The target is an ArsR family transcriptional regulator from Desulfovibrionaceae.

Target sequence: MNELAEGLKALADPTRLRLLNLLRNGELCVCDLTASLELPQPKVSRHLSYLKKERWVSGRRGGKWMYYTLSIPRHPILIRVMEALHDNLGSHEIAIADEARLRKYLKTKTSTHCG

Starting minibinder: QRPGYYLQFIINNKPEKGRGFAVQRGNATEEDLRDVRRSASRNIRRLRERRALDRAQEDVREFRRNLGEFSREQRRLLRRFLREIRRDIRRELQ

The predicted pose of the binder on its target:
């Protein structure tokens, strides 16, 4: 019960929901996410750390940069919650704008640095 | 070309190389696909449940249907790769 409640609490934030939506596009580094959300990197990093702690995302180091991807939660209820978010978050107007900025950012960057 | 939730999990669980990302962008080499395939078997087993594996199969079919924006060569490579993934998922379902 406590594990379920803590997992759900981690989702109760607009910025964290926007991060989960962006990660539907596959692996992204903190730079990709920062550019898409138009938020300061320290704030984005704190949200990612919280999502990682509650197992909504996985993080890894690649050189000096952190990379993130969606994870599969352990609790069956949380898995179903993630499915619902994955299937439905993308139609929200803020999510559409975030994804548009991500696409532009990814098109203009080369593979020479983060992401 | 955004993969569904379960396919994204299958192909991106080793992001340090970024090879799963290359699959989504349509610029994966044959070596990229071989590397992704090797880790994908473990990721498929981590799904465990029949419902998740069934959804993964649906994700693969949907992604395969939406390859039209990729180059002809990329479509050919990805169709072969996705067929192998579907076979691996089917084996886990047995």
């Amino acid at each position: 019960m406590n594990e379920l409640a803590e997992g759900l609490k981690a989702l109760a934030d607009p910025t964290r929901l926007r991060l989960l939506n962006l990660l539907r596009n596959g692996e992204l580094c903190v730079c990709d996410l920062t550019a898409s959300l138009e938020l300061p990197q320290p704030k984005v990093s704190r949200h990612l750390s919280y999502l990682k702690k509650e197992r909504w995302v996985s993080g890894r180091r690649g050189g000096k940069w952190m990379y993130y991807t969606l994870s599969i939660p352990r609790h069956p209820i949380l898995i179903r919650v993630m499915e619902a978010l994955h299937d439905n978050l993308g139609s929200h107007e803020i999510a559409i704008a975030d994804e548009a900025r991500l696409r532009k950012y990814l098109k203009t960057k080369t593979s020479t640095h983060c992401g | 070309q955004r993969p569904g939730y379960y396919l994204q999990f299958i192909i991106n669980n080793k992001p340090e190389k970024g090879r799963g990302f290359a699959v989504q962008r349509g610029n994966a080499t044959e070596e990229d696909l071989r590397d992704v395939r090797r880790s994908a078997s473990r990721n498929i087993r981590r799904l465990r449940e029949r419902r998740a594996l069934d959804r993964a199969q649906e994700d693969v079919r949907e992604f395969r249907r939406n390859l039209g924006e990729f180059s002809r060569e990329q479509r050919r490579l990805l169709r072969r790769f996705l067929r192998e993934i579907r076979r691996d998922i089917r084996r886990e379902l047995q």

All structures and outcomes here are computed predictions, and none was checked experimentally.

## Arg50Leu

The first variant put leucine in place of Arg50, a residue in the binder's helix 3 with no consistent target contact. The predicted consequence was that binding held about level, and the starting design remained the current lead. Leu50 rested against target Ile79, but the binder shifted and its Tyr5 and Tyr6 came off target Ile72. The gain and the losses may have cancelled out.

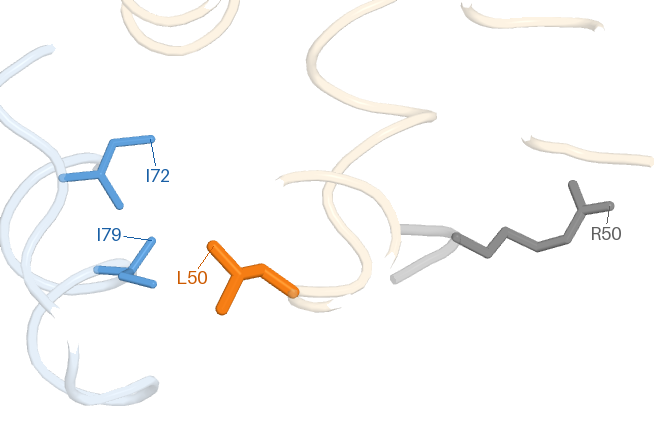
Arg50Leu with target Ile72 and Ile79, the old binder overlaid on the new pose (old side chain gray, new orange, target blue). Here and below, any dashes link polar atoms that lie close in one sampled model; some don't hold up in repeat predictions, and the text doesn't count them.

## Gly18Asn, Gln24Ile, Arg25Lys

In the binder's helix 2, Gln24 hydrogen-bonded to the backbone of target Asn25, and Arg25 grazed target Leu106. The binder's loop residue Gly18 brushed target Glu27 and Arg60. Taken together, the substitutions appeared to disfavor predicted binding. The variant could not be placed reliably on the target. Isoleucine cannot make glutamine's side-chain hydrogen bond, which may have contributed, though no substitution was isolated.

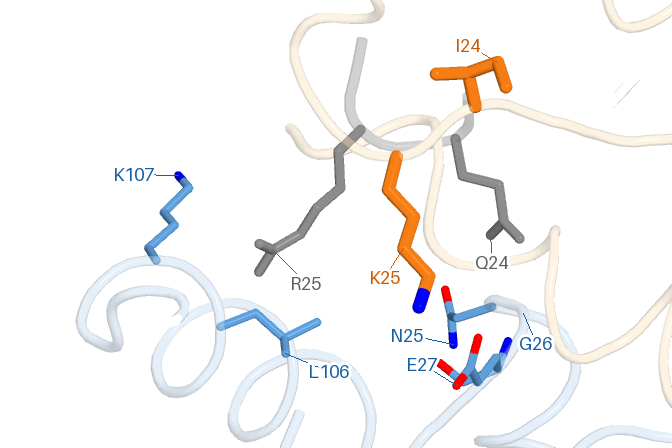
Arg25Lys and Gln24Ile overlaid on the earlier pose, with target Asn25, Gly26 and Leu106.

## Tyr5Thr, Gln8Met, Arg25Trp

Tyr5, in the binder's helix 1, nestled among target Leu70, Ile72, Met82, Glu83 and His86 and hydrogen-bonded to the target's Ser71 backbone. Binder Gln8 skimmed the target around Arg24 and Leu70, as Arg25 did at target Leu106. Following these substitutions, modelled binding was reduced. No dependable binding geometry emerged. Losing the tyrosine ring was the obvious suspect, but this variant could not separate the three effects.

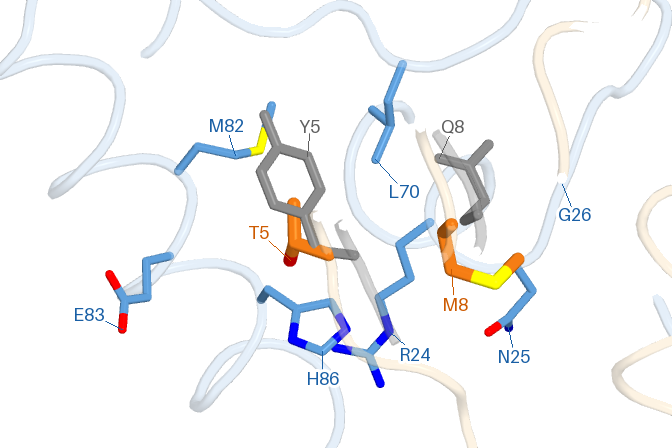
Tyr5Thr and Gln8Met with target Arg24, Leu70, Met82 and His86.

## Arg2Asp

Arg2, in the binder's N-terminal loop, formed a salt bridge with target Glu99, hydrogen-bonded to target Asn25 and lay against target Arg24 despite their shared charge. The Arg2Asp variant's predicted affinity sank below the current lead's. Its position on the target was uncertain. Aspartate is short and negative, so giving up the salt bridge probably cost more than any attraction to target Arg24 repaid.

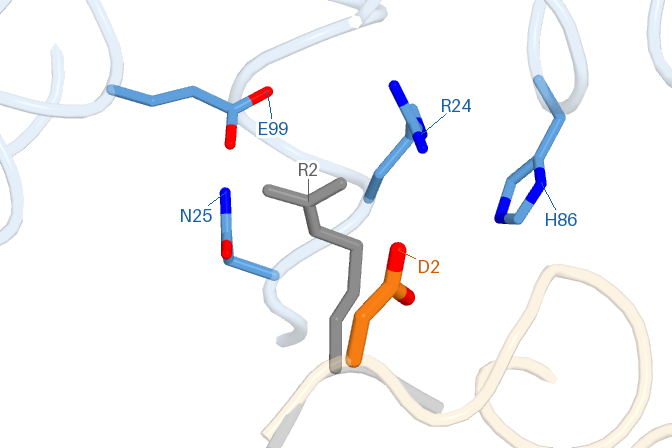
Arg2Asp overlaid on the earlier pose, with target Arg24, Asn25 and Glu99.

## Arg2Tyr, Tyr5Gln, Leu47Tyr

This variant replaced the binder's salt-bridging Arg2 and well-packed Tyr5, along with Leu47 in helix 3, which only just reached target Ile72. With these substitutions, the binder's computed hold on the target loosened. The new contacts could not be assigned with confidence. Removing both the charge at position 2 and the ring at position 5 plausibly weakened two attachment points at once.

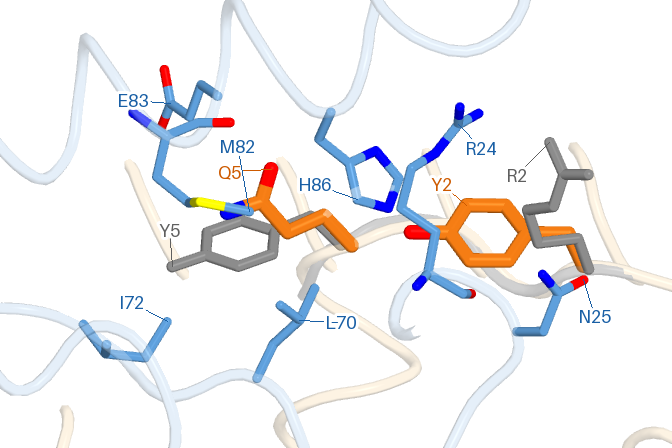
Tyr5Gln and Arg2Tyr overlaid on the earlier pose, with target Arg24, Leu70 and His86.

## Tyr5Thr

Here the only residue replaced was binder Tyr5, whose ring lay between the target's Leu70 and the helix carrying Met82 and His86. If I had to sum up the prediction for Tyr5Thr in a word, it'd be worse. The binder had no well-defined placement. Losing tyrosine was therefore enough to hurt, probably because threonine is too small to cover that surface.

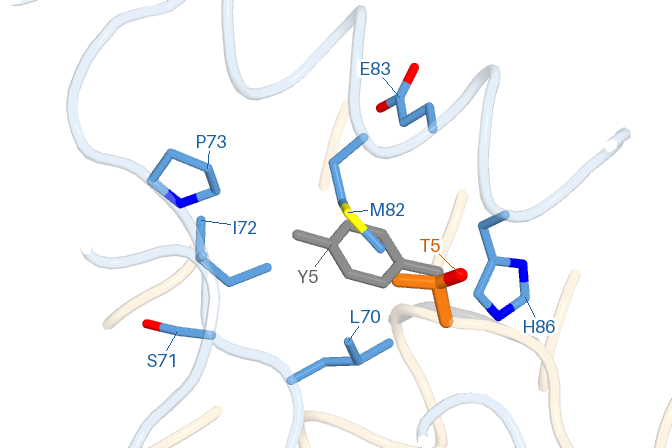
Tyr5Thr overlaid on the earlier pose, with target Leu70, Ser71, Met82 and His86.

## Phe9Leu, Lys14Thr, Lys17Pro

Phe9 in the binder's helix 1 leaned on target Ile72, while the binder's loop lysines, Lys14 and Lys17, lightly touched target Arg60. As for the predicted consequences, binding improved, and this variant became the current lead.

Leu9 contacted both Leu70 and Ile72 of the target, Pro17 met target Arg60, and Thr14 had no stable partner. The binder also shifted, bringing its Asn43 and Arg46 onto target Ile72 as Tyr5 left it. Leucine may have fitted better, and removing two positive charges near an arginine may have eased repulsion, but the credit belonged to the set.

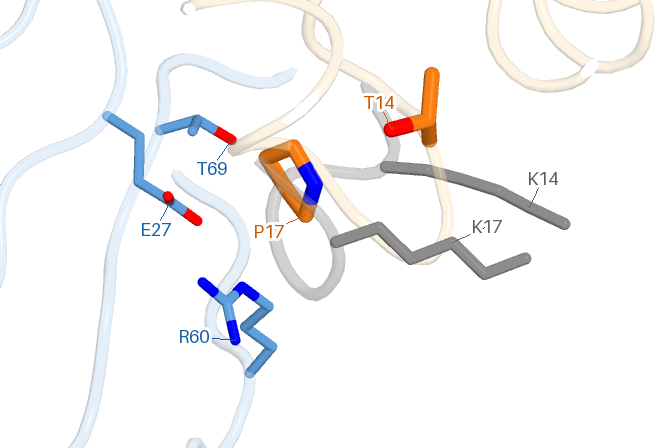
Lys17Pro and Lys14Thr with target Glu27, Arg60 and Thr69, the old binder overlaid on the new pose.

## Tyr5Asp

In the current lead, binder Tyr5 sat against target Ile79, Met82, Glu83 and His86 and hydrogen-bonded to the Ile79 backbone. Taken on its own, Tyr5Asp appeared to disfavor modelled binding strongly. No trustworthy arrangement of the complex resulted. Aspartate probably carried a double penalty, removing the ring and bringing a negative charge near target Glu83.

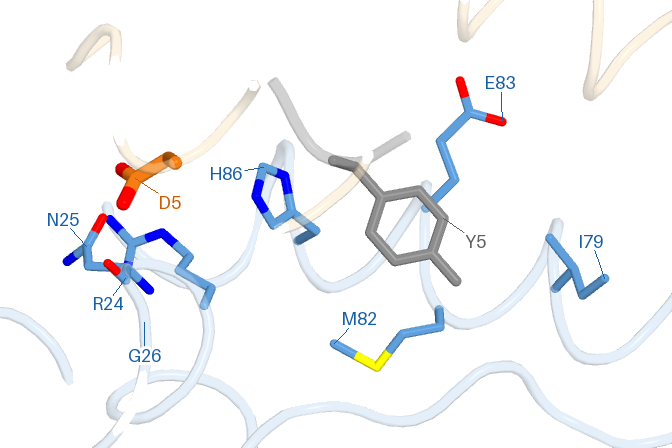
Tyr5Asp overlaid on the earlier pose, with target Ile79, Met82, Glu83 and His86.

## Arg2Glu, Asn13Val, Pro17Asp

Three binder loop residues changed. Arg2 had hydrogen-bonded to target Asn25 and Asn13 to the backbone of target Leu70, while Pro17 had rested on target Arg60. Following the substitutions, predicted binding was reduced. The binder moved, leaving Glu2 and Val13 with only glancing contacts and Asp17 with nothing consistent. Each position lost an interaction, so the cost may have been shared.

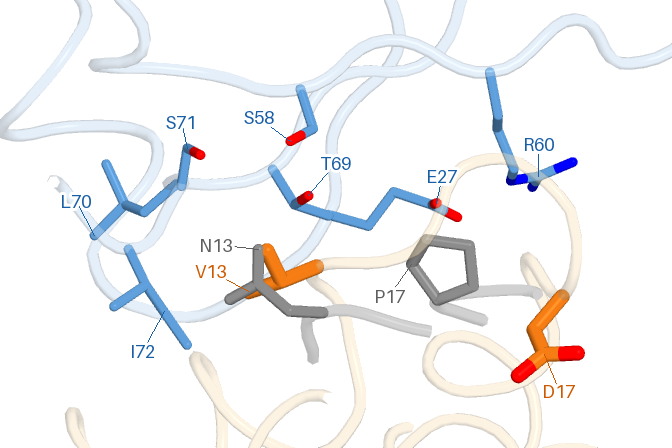
Asn13Val and Pro17Asp with target Arg60, Thr69 and Leu70.

## Phe21Ala

Phe21, in the binder's helix 2, made only marginal contact with target Gly26. The Phe21Ala variant's predicted affinity rose above the current lead's, and the substitution was carried forward. Ala21 had no regular target contact, so the benefit looked indirect. Binder Arg2 regained its salt bridge to target Glu99, and both Arg2 and binder Gln8 settled against target Arg24. Removing a bulky, little-used ring may have let them seat better.

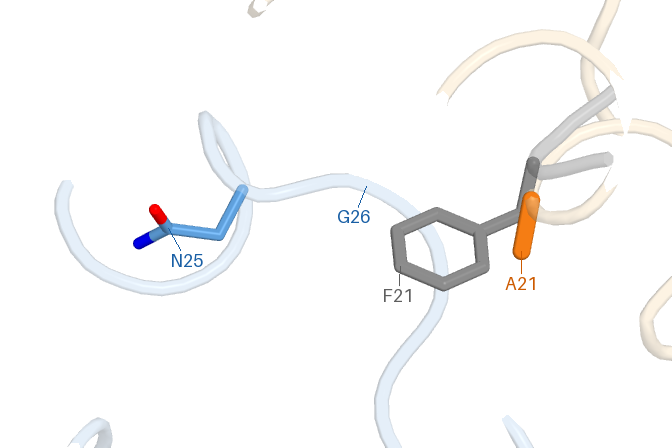
Phe21Ala with target Asn25 and Gly26.

## Tyr6Lys, Pro15Trp, Gln24His

Tyr6, in the binder's helix 1, lay across target Ile79 and Glu83 and hydrogen-bonded to the latter. Binder Pro15 grazed target Arg60, and binder Gln24 grazed target Asn25 and Gly26. With these substitutions, the predicted hold on the target loosened greatly. The complex was too uncertain to interpret. I would suspect Tyr6Lys most, since tyrosine had the most to lose, but it was not tested alone.

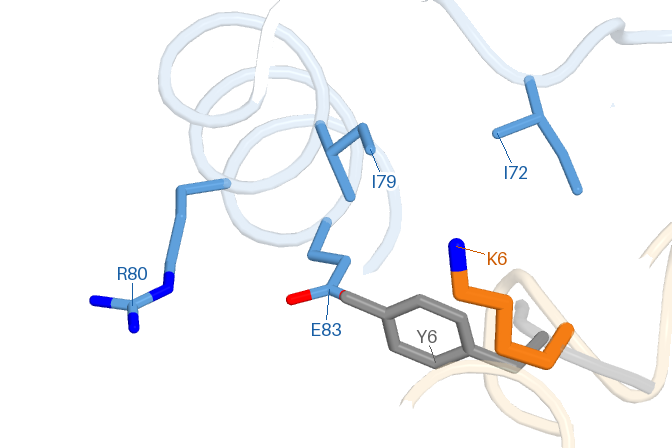
Tyr6Lys with target Ile72, Ile79, Arg80 and Glu83.

## Gln8Trp, Leu9Phe, Pro15Tyr

Binder Gln8 lay against target Arg24 and hydrogen-bonded to its backbone. Binder Leu9 covered target Leu70, Ser71 and Ile72, while Pro15 brushed target Arg60. Summed up briefly, the prediction was far worse. The variant found no convincing placement. Three large aromatic side chains may have crowded the interface, although phenylalanine at position 9 had been accommodated in the starting design.

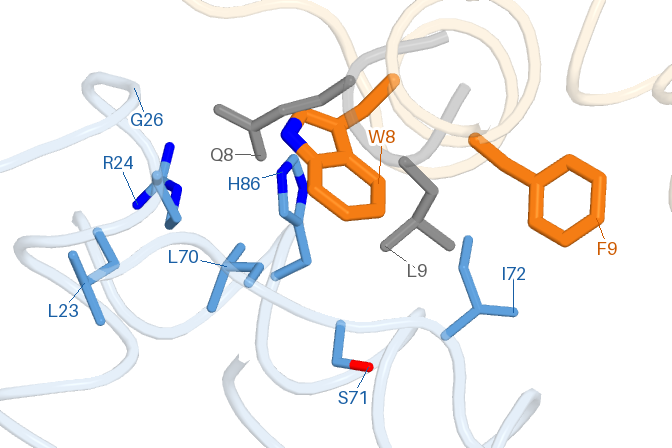
Gln8Trp and Leu9Phe with target Arg24, Leu70, Ser71 and Ile72.

## Leu9Asn

This substitution swapped binder Leu9, which spanned target Leu70 to Ile72, for a polar residue of similar size. The computed consequence was that binding worsened. Asn9 kept only the contact with target Ile72, and binder Tyr5 and Tyr6 moved onto that residue too, with Tyr6 leaving target Ile79. An amide probably suited this hydrophobic patch less well than leucine did.

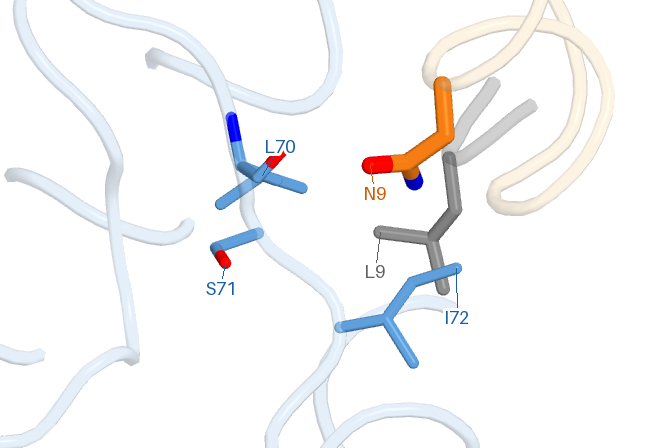
Leu9Asn with target Leu70, Ser71 and Ile72.

## Pro17Phe

The binder's loop residue Pro17 sat against target Tyr67 in the current lead. On its own, Pro17Phe appeared to disfavor predicted binding. Phe17 merely skimmed target Arg60, binder Arg2 lost its salt bridge, and both Arg2 and Gln8 lost their packing against target Arg24. Proline's rigidity may have held the loop in a shape that supported those distant contacts.

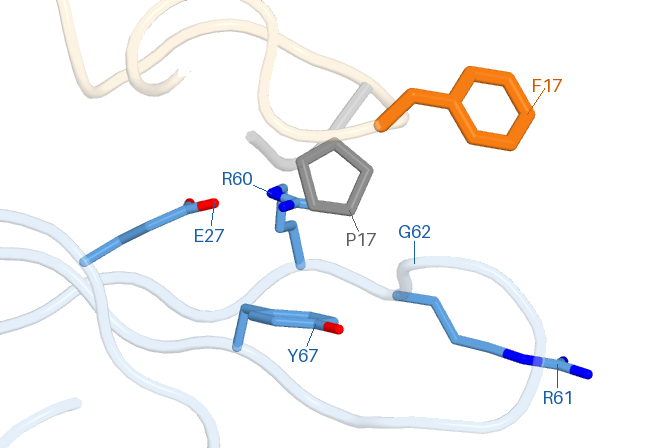
Pro17Phe with target Glu27, Arg60 and Tyr67.

## Tyr6Pro

Proline replaced binder Tyr6, which had contacted target Ile79 and hydrogen-bonded to target Glu83. Following Tyr6Pro, modelled binding was sharply reduced. No reliable bound position was found. Besides lacking the ring and hydroxyl, proline has no backbone hydrogen to donate and may have distorted helix 1.

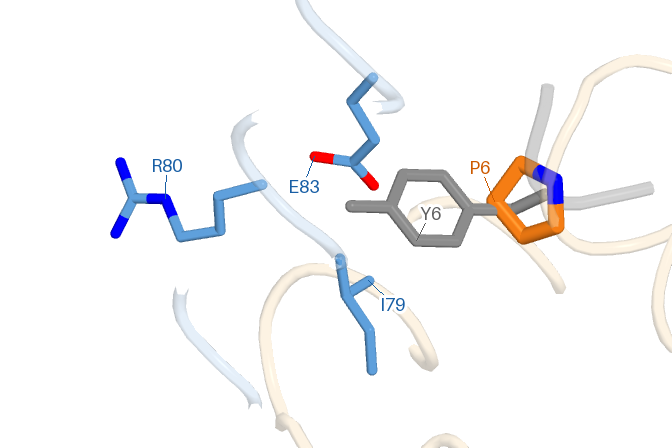
Tyr6Pro with target Ile79, Arg80 and Glu83.

## Arg51Gly

Arg51, in the loop after the binder's helix 3, pressed against target Arg80, putting two positive charges together. The Arg51Gly variant's predicted affinity rose far above the current lead's, and it took over as the lead.

Gly51 had no persistent target contact. Its neighbor Arg50 now reached target Ile72, albeit near the positive target Arg55, and binder Arg2 gained a hydrogen bond to the backbone of target Arg24. Relief of repulsion was the likely reason, perhaps helped by glycine's freedom to turn the backbone.

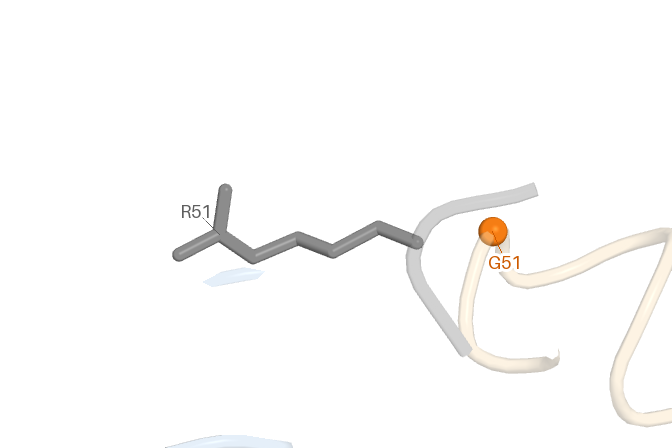
Arg51Gly, with the old binder overlaid on the new pose and no target residue near enough to draw.

## Tyr6Arg

Binder Tyr6 still lay against target Ile79 and Glu83, hydrogen-bonding to the glutamate. With Tyr6Arg, the binder's predicted hold loosened greatly, and the substitution was dropped. Arg6 did form a salt bridge with target Glu83, but it lost the ring's packing and came close to target Arg80. The new charge pair apparently could not pay for those costs.

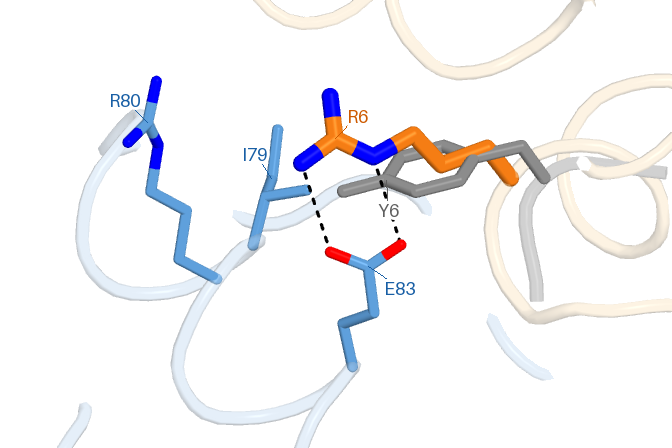
Tyr6Arg with target Ile79, Arg80 and Glu83.

## The overall best design

The Arg51Gly variant, which also carried Phe9Leu, Lys14Thr, Lys17Pro and Phe21Ala, ranked highest. It was predicted to bind far better than the starting design, with a confidently modelled interface.

Final sequence: QRPGYYLQLIINNTPEPGRGAAVQRGNATEEDLRDVRRSASRNIRRLRERGALDRAQEDVREFRRNLGEFSREQRRLLRRFLREIRRDIRRELQ

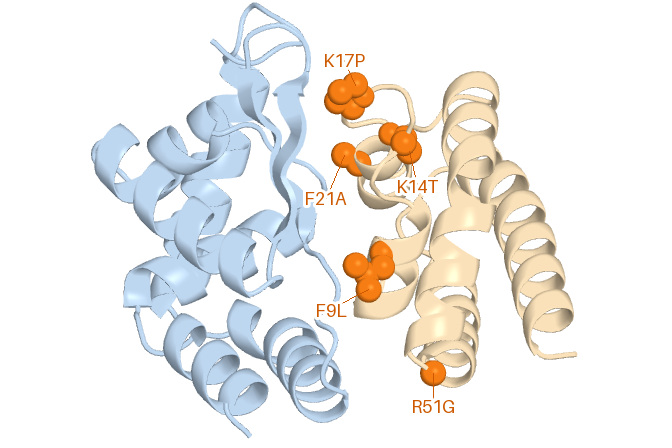
The whole final complex, with the target pale blue, the binder pale orange and side chains that differ from the start as orange spheres.

## What the predictions favor

The predictions favored an interface built on the binder's helix 1. Tyr5 covered target Leu70, Met82, Glu83 and His86, while Tyr6 combined packing against target Ile79 with a hydrogen bond to Glu83. Every variant replacing either tyrosine fared worse. Binder position 9 did best with a medium-sized hydrophobic side chain, leucine, beside target Ile72.

Around that core, the models favored binder Arg2 for reaching target Asn25 and Glu99, and binder Pro17 against target Arg60 and Tyr67. The binder's Gln8 and Gln24 added hydrogen bonds to the target backbone, though neither was tested alone. Small residues were preferred at binder positions 21 and 51.

The predictions argued against acidic residues at binder positions 2 and 5, proline at 6, a polar amide at 9 and a bulky ring at 17. They also suggested caution with positive charge near target Arg80: the final design tolerated binder Arg55 there, but fared far better without arginine at position 6 or 51.